# Designing a minibinder against PqqD

The target is the pyrroloquinoline quinone biosynthesis peptide chaperone PqqD from Pseudonocardiaceae.

Target sequence: MSSDPGATRPAPPALPDTARPRLGPHLRLRFDRSRGKHVLLGPESVIVLNGTGADVVGLCDGSTTVAGIVDELRTRYQRPVDDEVRDFLARMAARRHVVVEPVTVEPVTVEEVR

Starting binder sequence: QDESEGDFDGEFYSSEEMLAEKEKLFEKILSKSSKKERKRIREMYEKVKKNAKDWFEFVDLLVELVNDILEEFENQ

The two are predicted to dock like this:
């Protein structure tokens, strides 16, 4: 396995469009006035977000789907941001900075089989 | 306007680096404050230190304290 962090890095798997990401329970989003940027405060590290990263994280409330986040930001920025947003979310999820609750309930239990 | 060019990104820092930065900024604020304000601000800092349950909460509360103080200065 290559472990060269500067050369190549496999893209993390994308989140499903139906997932509802939320911040990891160990992180808090704060605005840092001294920097003029939002930060994700964690127990051992801090992530200083740029404006677009902060916008994505701000929509990770556990109630908005990935598709919904993409749609909101596409409208807000008036440009196609689909791949960029999905890639950012995948990177954040891979580091467990955002999490998705398991989809354990299921609709396949519907009596509609008839 | 082209204000949406930036990448969706974030930069990593250690909590220790963030704490050191906020402590340095806090000291700078105190050195520029009047005697009355230094006492008030110091008491607010001691309250944050007392209320924090661990390093993480201390950094979190300190960020908010510094924000509040800076906002006060900007509104004066």

Every structure and outcome here comes from comparing computer predictions, and none is measured.

1. With the starting binder as the template, would a mutant with E to Q at position 11 and L to R at position 25 be a stronger or a weaker candidate for binding? Result: Far weaker, the prediction says. In the template, E11 forms a backbone hydrogen bond with target V48, and L25, in the first helix, only grazes target S34. The mutant cannot be placed reliably on the target, so its contacts cannot show which substitution is responsible.

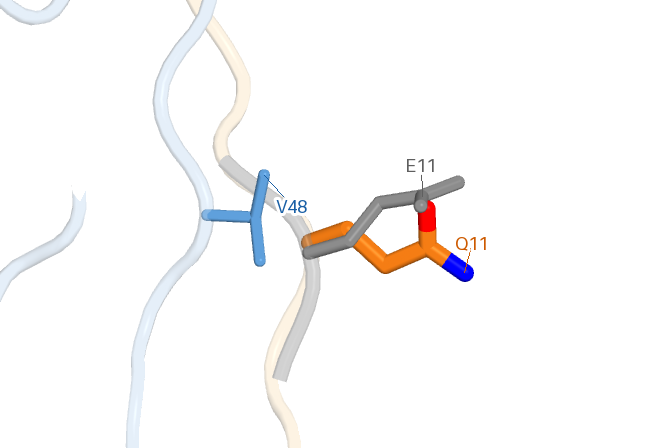
E to Q at position 11 beside target V48, with the old side chain gray, the new one orange and the target blue. In every panel, a dashed line is a polar contact in that particular model; the text goes by what most predictions agree on, which may be fewer bonds.

2. What does F to Y at position 56 do to the binder's affinity? Result: It lowers the predicted affinity. Either ring, in the third helix, rests against target R28, L41, G42 and P43, and tyrosine adds a hydrogen bond to the backbone of target H26. Elsewhere, packing is lost between binder F12 and target R95 and between binder E64 and target R30, which may outweigh the new bond.

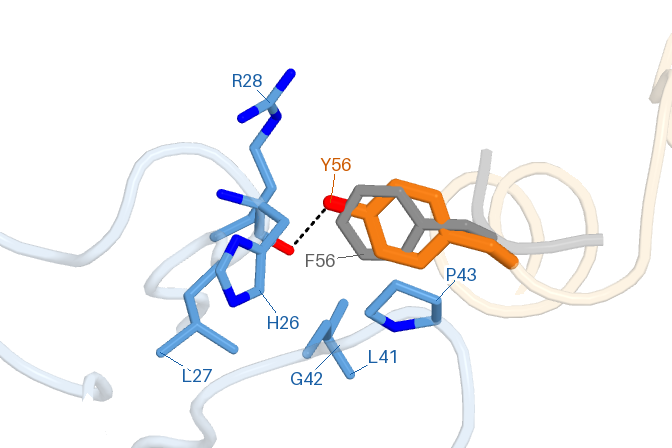
F to Y at position 56, with target H26, R28, L41, G42 and P43.

3. Which direction does binding move with Y to L at position 13? Result: Nowhere; predicted binding stays about flat. Leucine keeps this strand position's backbone bond to target V46 and its packing against target V48, suggesting that the ring is dispensable. Binder E11 gains a salt bridge to target R35, while binder D9 loses its bridge to target R91 and binder E64 its packing against target R30.

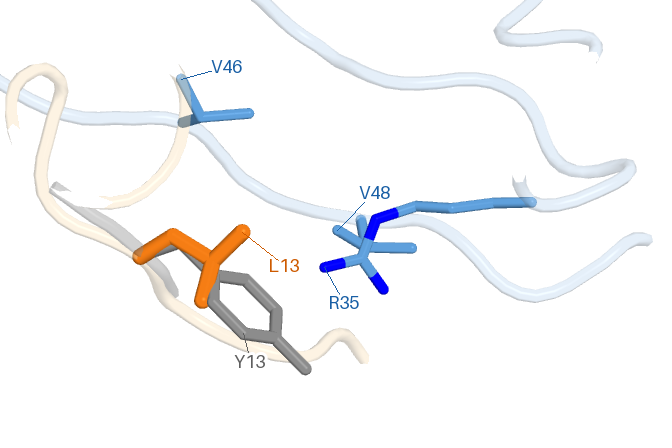
Y to L at position 13, with target R35, V46 and V48.

4. Would D to G at position 9, E to D at position 11 and E to I at position 74 make a stronger or a weaker candidate? Result: Weaker, as modelled. The binder's loop residue 9 loses its hydrogen bonds to target N50 and its salt bridge to R91, and neighbouring F8 loses part of its packing. Position 11 keeps its backbone bond to target V48, but position 74 gives up a salt bridge to target R33. Glycine may loosen the loop, though the effects cannot be separated.

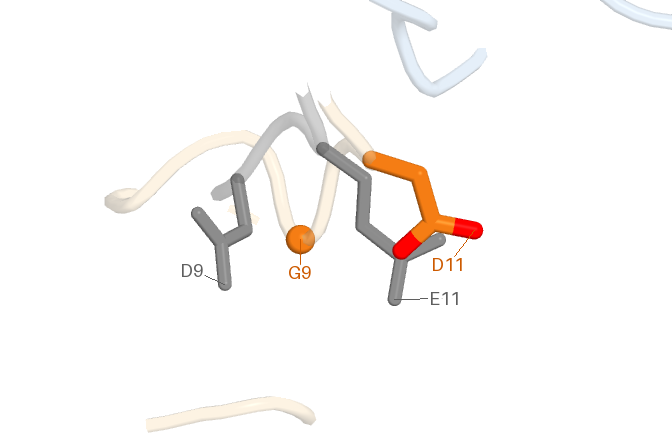
D to G at position 9 and E to D at position 11, with the old binder laid onto the new pose.

5. What does V to Y at position 63 do to affinity? Result: Nothing meaningful; computed affinity holds steady. Valine, in the third helix, hardly reaches target F31 and L41. Tyrosine lies against target D32, V39 and L41, and binder F56 picks up contact with target H26. The contacts do not explain why this extra packing brings no gain.

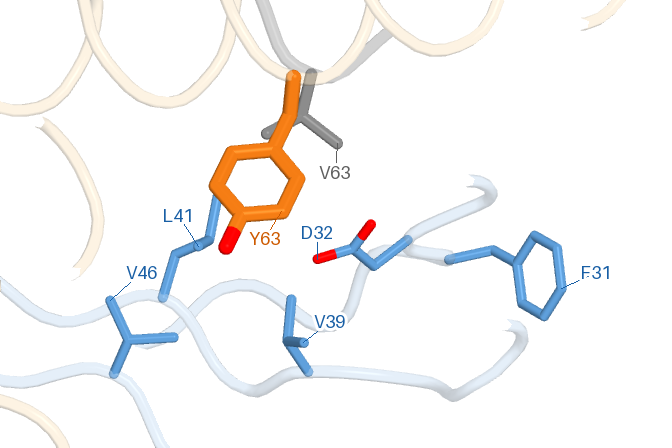
V to Y at position 63, with target F31, D32, V39, L41 and V46.

6. Which way does binding move with E to P at position 64, N to D at position 67 and L to Y at position 70? Result: Steeply downward in the prediction. In the template's third helix, E64 pairs with target R30, N67 bonds to the backbone of target F31 and R33, and L70 leans on target R33 and S34. The mutant has no trustworthy pose. Proline may disrupt the helix, and aspartate lacks asparagine's hydrogen bond donor, but neither cause is isolated.

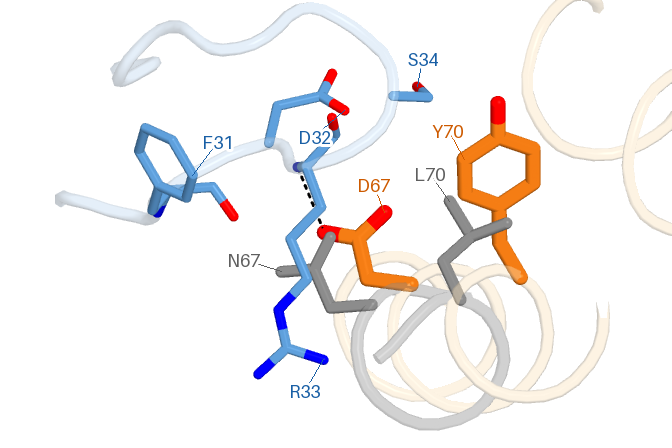
N to D at position 67 and L to Y at position 70, with target F31, D32, R33 and S34.

7. Is a mutant with S to L at position 14, D to N at position 60 and E to A at position 64 a stronger or a weaker candidate? Result: It is expected to be weaker. Strand position 14 only skims the target with either side chain. In the third helix, D60's salt bridges to target R28 and R30 give way to a hydrogen bond with R30, and alanine at 64 loses hold of R30. Removing negative charge opposite these arginines is the likely cost.

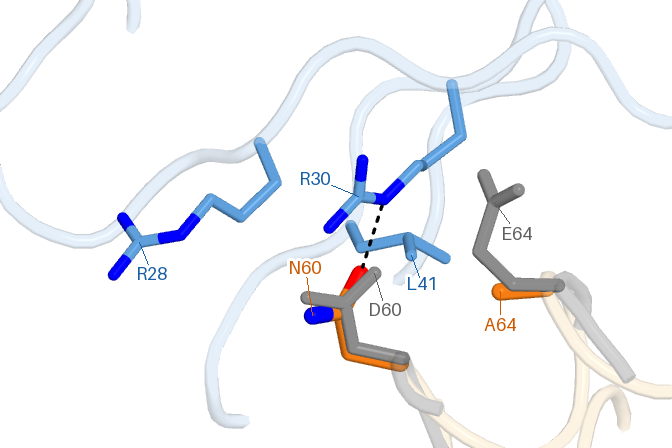
D to N at position 60 and E to A at position 64, with target R28, R30 and L41.

8. What does D to Y at position 9 do to affinity? Result: Predicted affinity is essentially unchanged. This loop residue trades polar contacts with target N50 and R91 for packing against target I47, L49 and F88. Binder F8 shifts from target Y77 and V81 toward N50 and G53, and binder G10 gains a backbone bond to target V48. The gains and losses plausibly cancel.

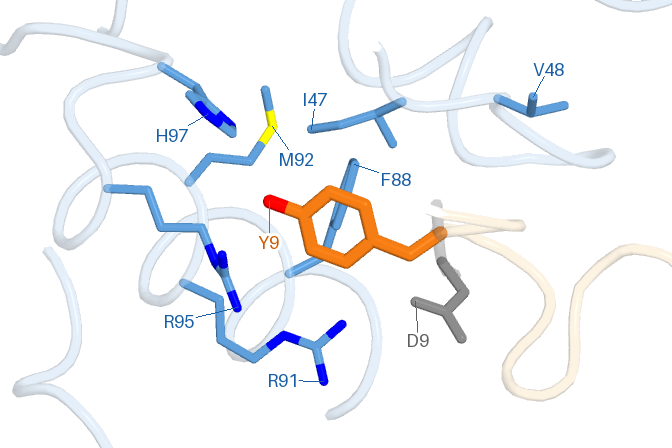
D to Y at position 9, with target I47, V48, F88 and R91.

9. Which direction does binding move with S to A at position 15? Result: It stays level in the model. At the start of the first helix, serine bonds to the backbone of target G42 and P43. Alanine has no hydroxyl to do this, but keeps the main-chain bond to target E44, so the hydroxyl appears to add little.

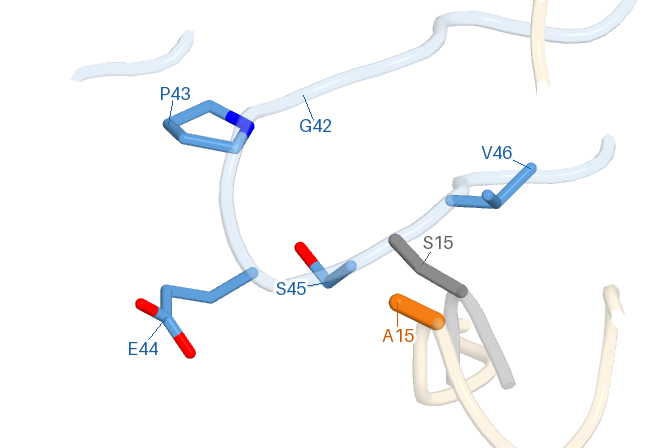
S to A at position 15, with target G42, P43 and E44.

10. Would E to L at position 21 give a stronger or a weaker candidate? Result: Weaker, by prediction. E21, in the binder's first helix, forms a salt bridge with target R35 while sitting near the like charge of target D32. Leucine removes both the attraction and the repulsion and only brushes R35, which suggests that the attraction matters more.

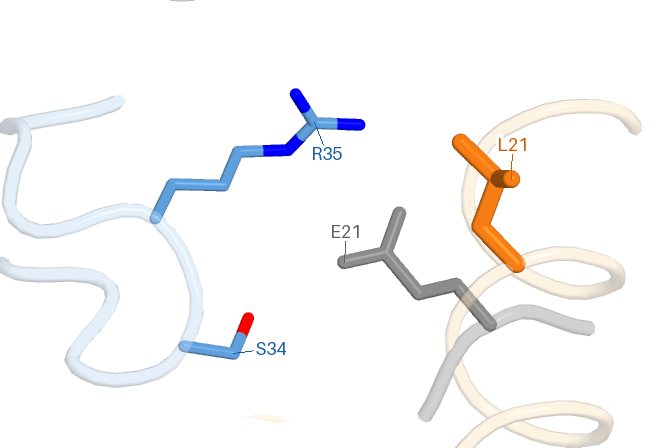
E to L at position 21, with target S34 and R35.

11. What does F to Q at position 8 do to affinity? Result: Modelled affinity stays about the same. From the binder's loop, F8 nestles among target T52, V56, Y77, V81, E84, V85 and F88. Glutamine makes no lasting contact, and binder D7 and D9 lose hydrogen bonds to target T52 and N50, respectively. The contacts leave this tolerance unexplained.

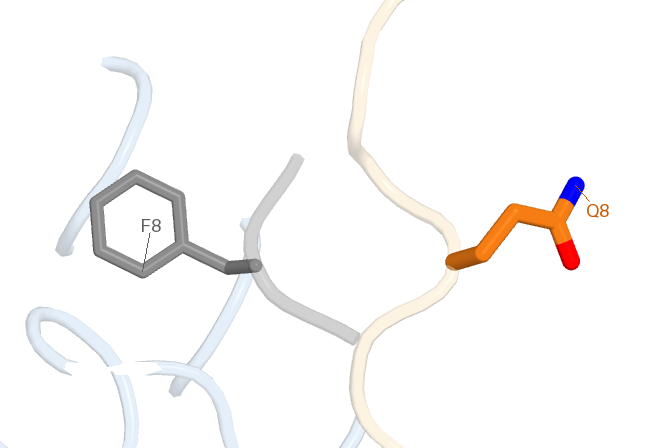
F to Q at position 8, with the old binder laid onto the new pose.

12. Which way does binding move with E to Y at position 64, L to M at position 70 and E to Y at position 74? Result: Downward, as computed, so the starting binder remains the template. The substitutions remove the third-helix acids that pair with target R30 and R33, along with the leucine against target R33 and S34. Lost charge pairing may contribute, but the mutant's placement is too uncertain to tell.

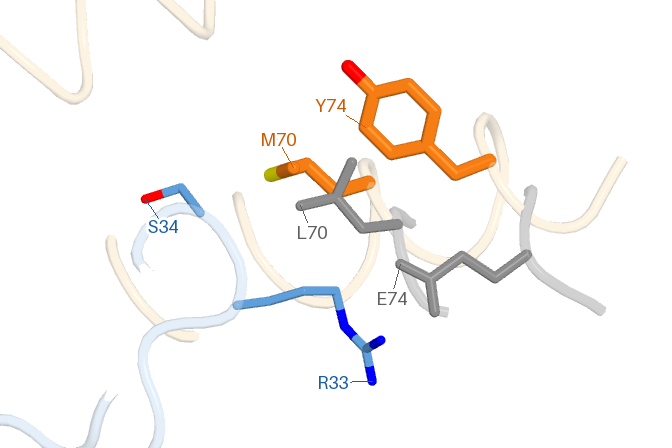
L to M at position 70 and E to Y at position 74, with target R33 and S34.

13. Would G to F at position 10 with Y to L at position 13 make a stronger or a weaker candidate? Result: Stronger, the prediction says, and this mutant becomes the template. Glycine in the binder's strand scarcely meets the target, whereas phenylalanine settles among target I47, F88, R91, M92, R95 and H97. L13 keeps the contacts with target V46 and V48. Since that substitution alone is neutral in mutant 3, the gain probably comes from F10 covering hydrophobic side chains and the nonpolar stems of the arginines.

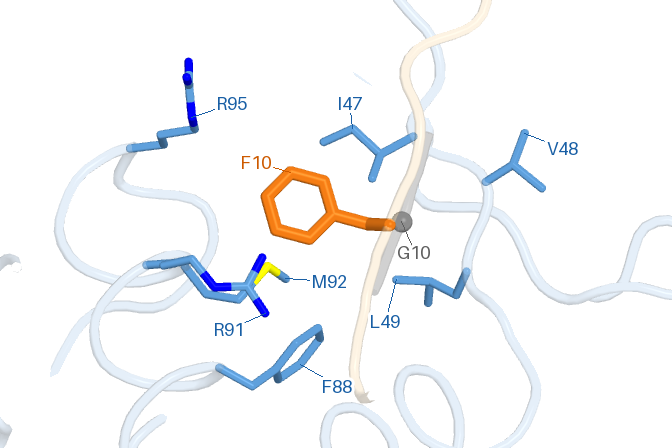
G to F at position 10, with target I47, F88, R91, M92 and R95.

14. What does M to Y at position 18 do to affinity? Result: It raises the predicted affinity, and Y18 joins F10 and L13 in the template. Methionine, in the first helix, lies against target V46. Tyrosine keeps that contact, reaches target L41 and hydrogen bonds to target D32, while binder D7 loses a bond to target T52. A ring with a polar tip seems to suit this hydrophobic patch bordered by an acid.

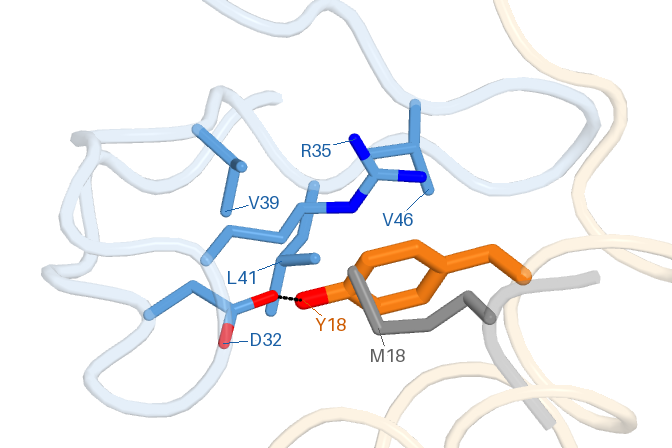
M to Y at position 18, with target D32, L41 and V46.

15. Which direction does binding move with E to V at position 11 and L to D at position 70? Result: Sharply downward in the model, so the template stands. Valine preserves the strand's backbone bond to target V48, and binder D7 regains its bond to target T52. Aspartate at 70 loses leucine's packing against target R33 and S34 and forms no steady salt bridge in return. That loss is the visible suspect, although neither substitution is tested alone.

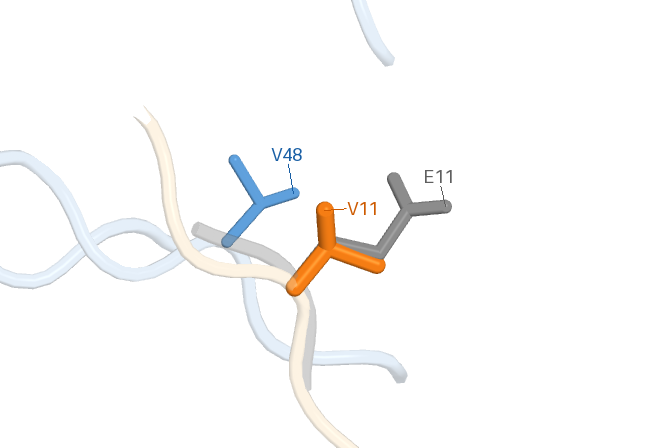
E to V at position 11, with target V48.

16. Would F to T at position 12, F to Y at position 56 and V to L at position 63 give a stronger or a weaker candidate? Result: Stronger, as predicted, and all three enter the template. Strand position 12 goes from packing against target S45 to only glancing contact. Y56 keeps the ring's packing and adds bonds to the backbone of target H26 and L41. L63 fits against target R30, D32 and L41, where valine hardly reaches the target. No substitution can take sole credit, and because Y56 alone is unfavorable in mutant 2, it may depend on its context or be offset by its partners.

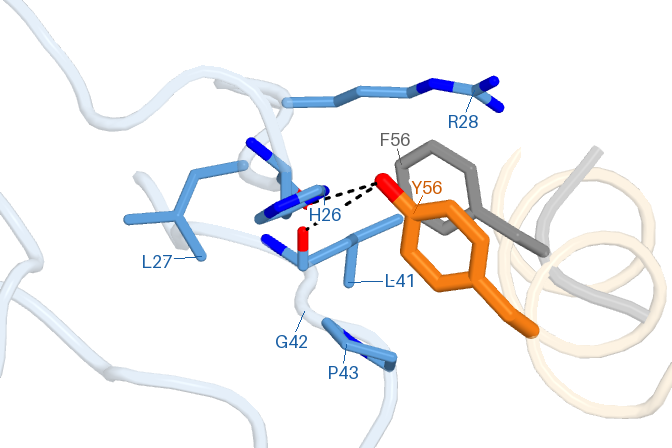
F to Y at position 56, with target H26, R28, L41, G42 and P43.

The best design is mutant 16, which carries F10, T12, L13, Y18, Y56 and L63. Its interface is modelled with confidence, and it is predicted to bind far better than the starting binder.

Final sequence: QDESEGDFDFETLSSEEYLAEKEKLFEKILSKSSKKERKRIREMYEKVKKNAKDWYEFVDLLLELVNDILEEFENQ

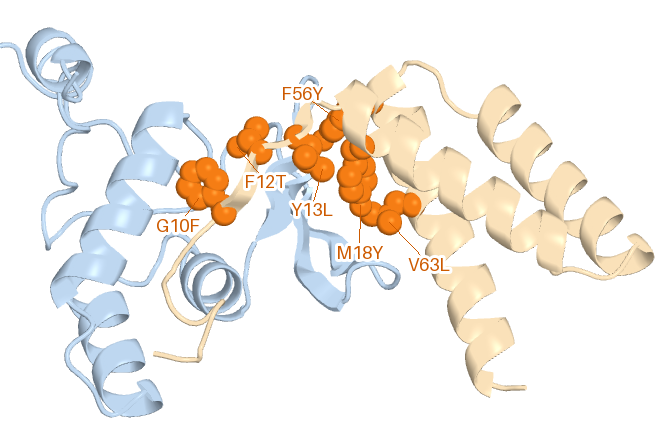
The final complex, with the target pale blue, the binder pale orange and the side chains that differ from the start as orange spheres.

The predictions favor a binder whose strand pairs with target V48 and V46 through the backbone of positions 11 and 13, with either leucine or tyrosine at 13. They favor phenylalanine at binder position 10, facing target I47, F88 and M92, and tyrosine at 18, spanning target V46, L41 and D32. An aromatic ring at 56 and leucine at 63 also meet target L41, though Y56 and L63 are favored only as a set with T12.

The favored designs also keep acids opposite the target's arginines: binder E21 for R35, D60 for R28 and R30, and E71 and E74 for R33. Only E21 among these is tested alone. Around target R33, they retain binder N67 for hydrogen bonds to the target's backbone and L70 for packing.

The predictions argue against removing the charge at binder position 21, or at 60 and 64 together. Glycine at 9, proline at 64 and replacements for E11 or L70 also look risky, though each appears only alongside other substitutions. Glutamine at 8, tyrosine at 9 or 63 and alanine at 15 each leave predicted binding about level, so a contact gained or lost does not by itself show what a position is worth.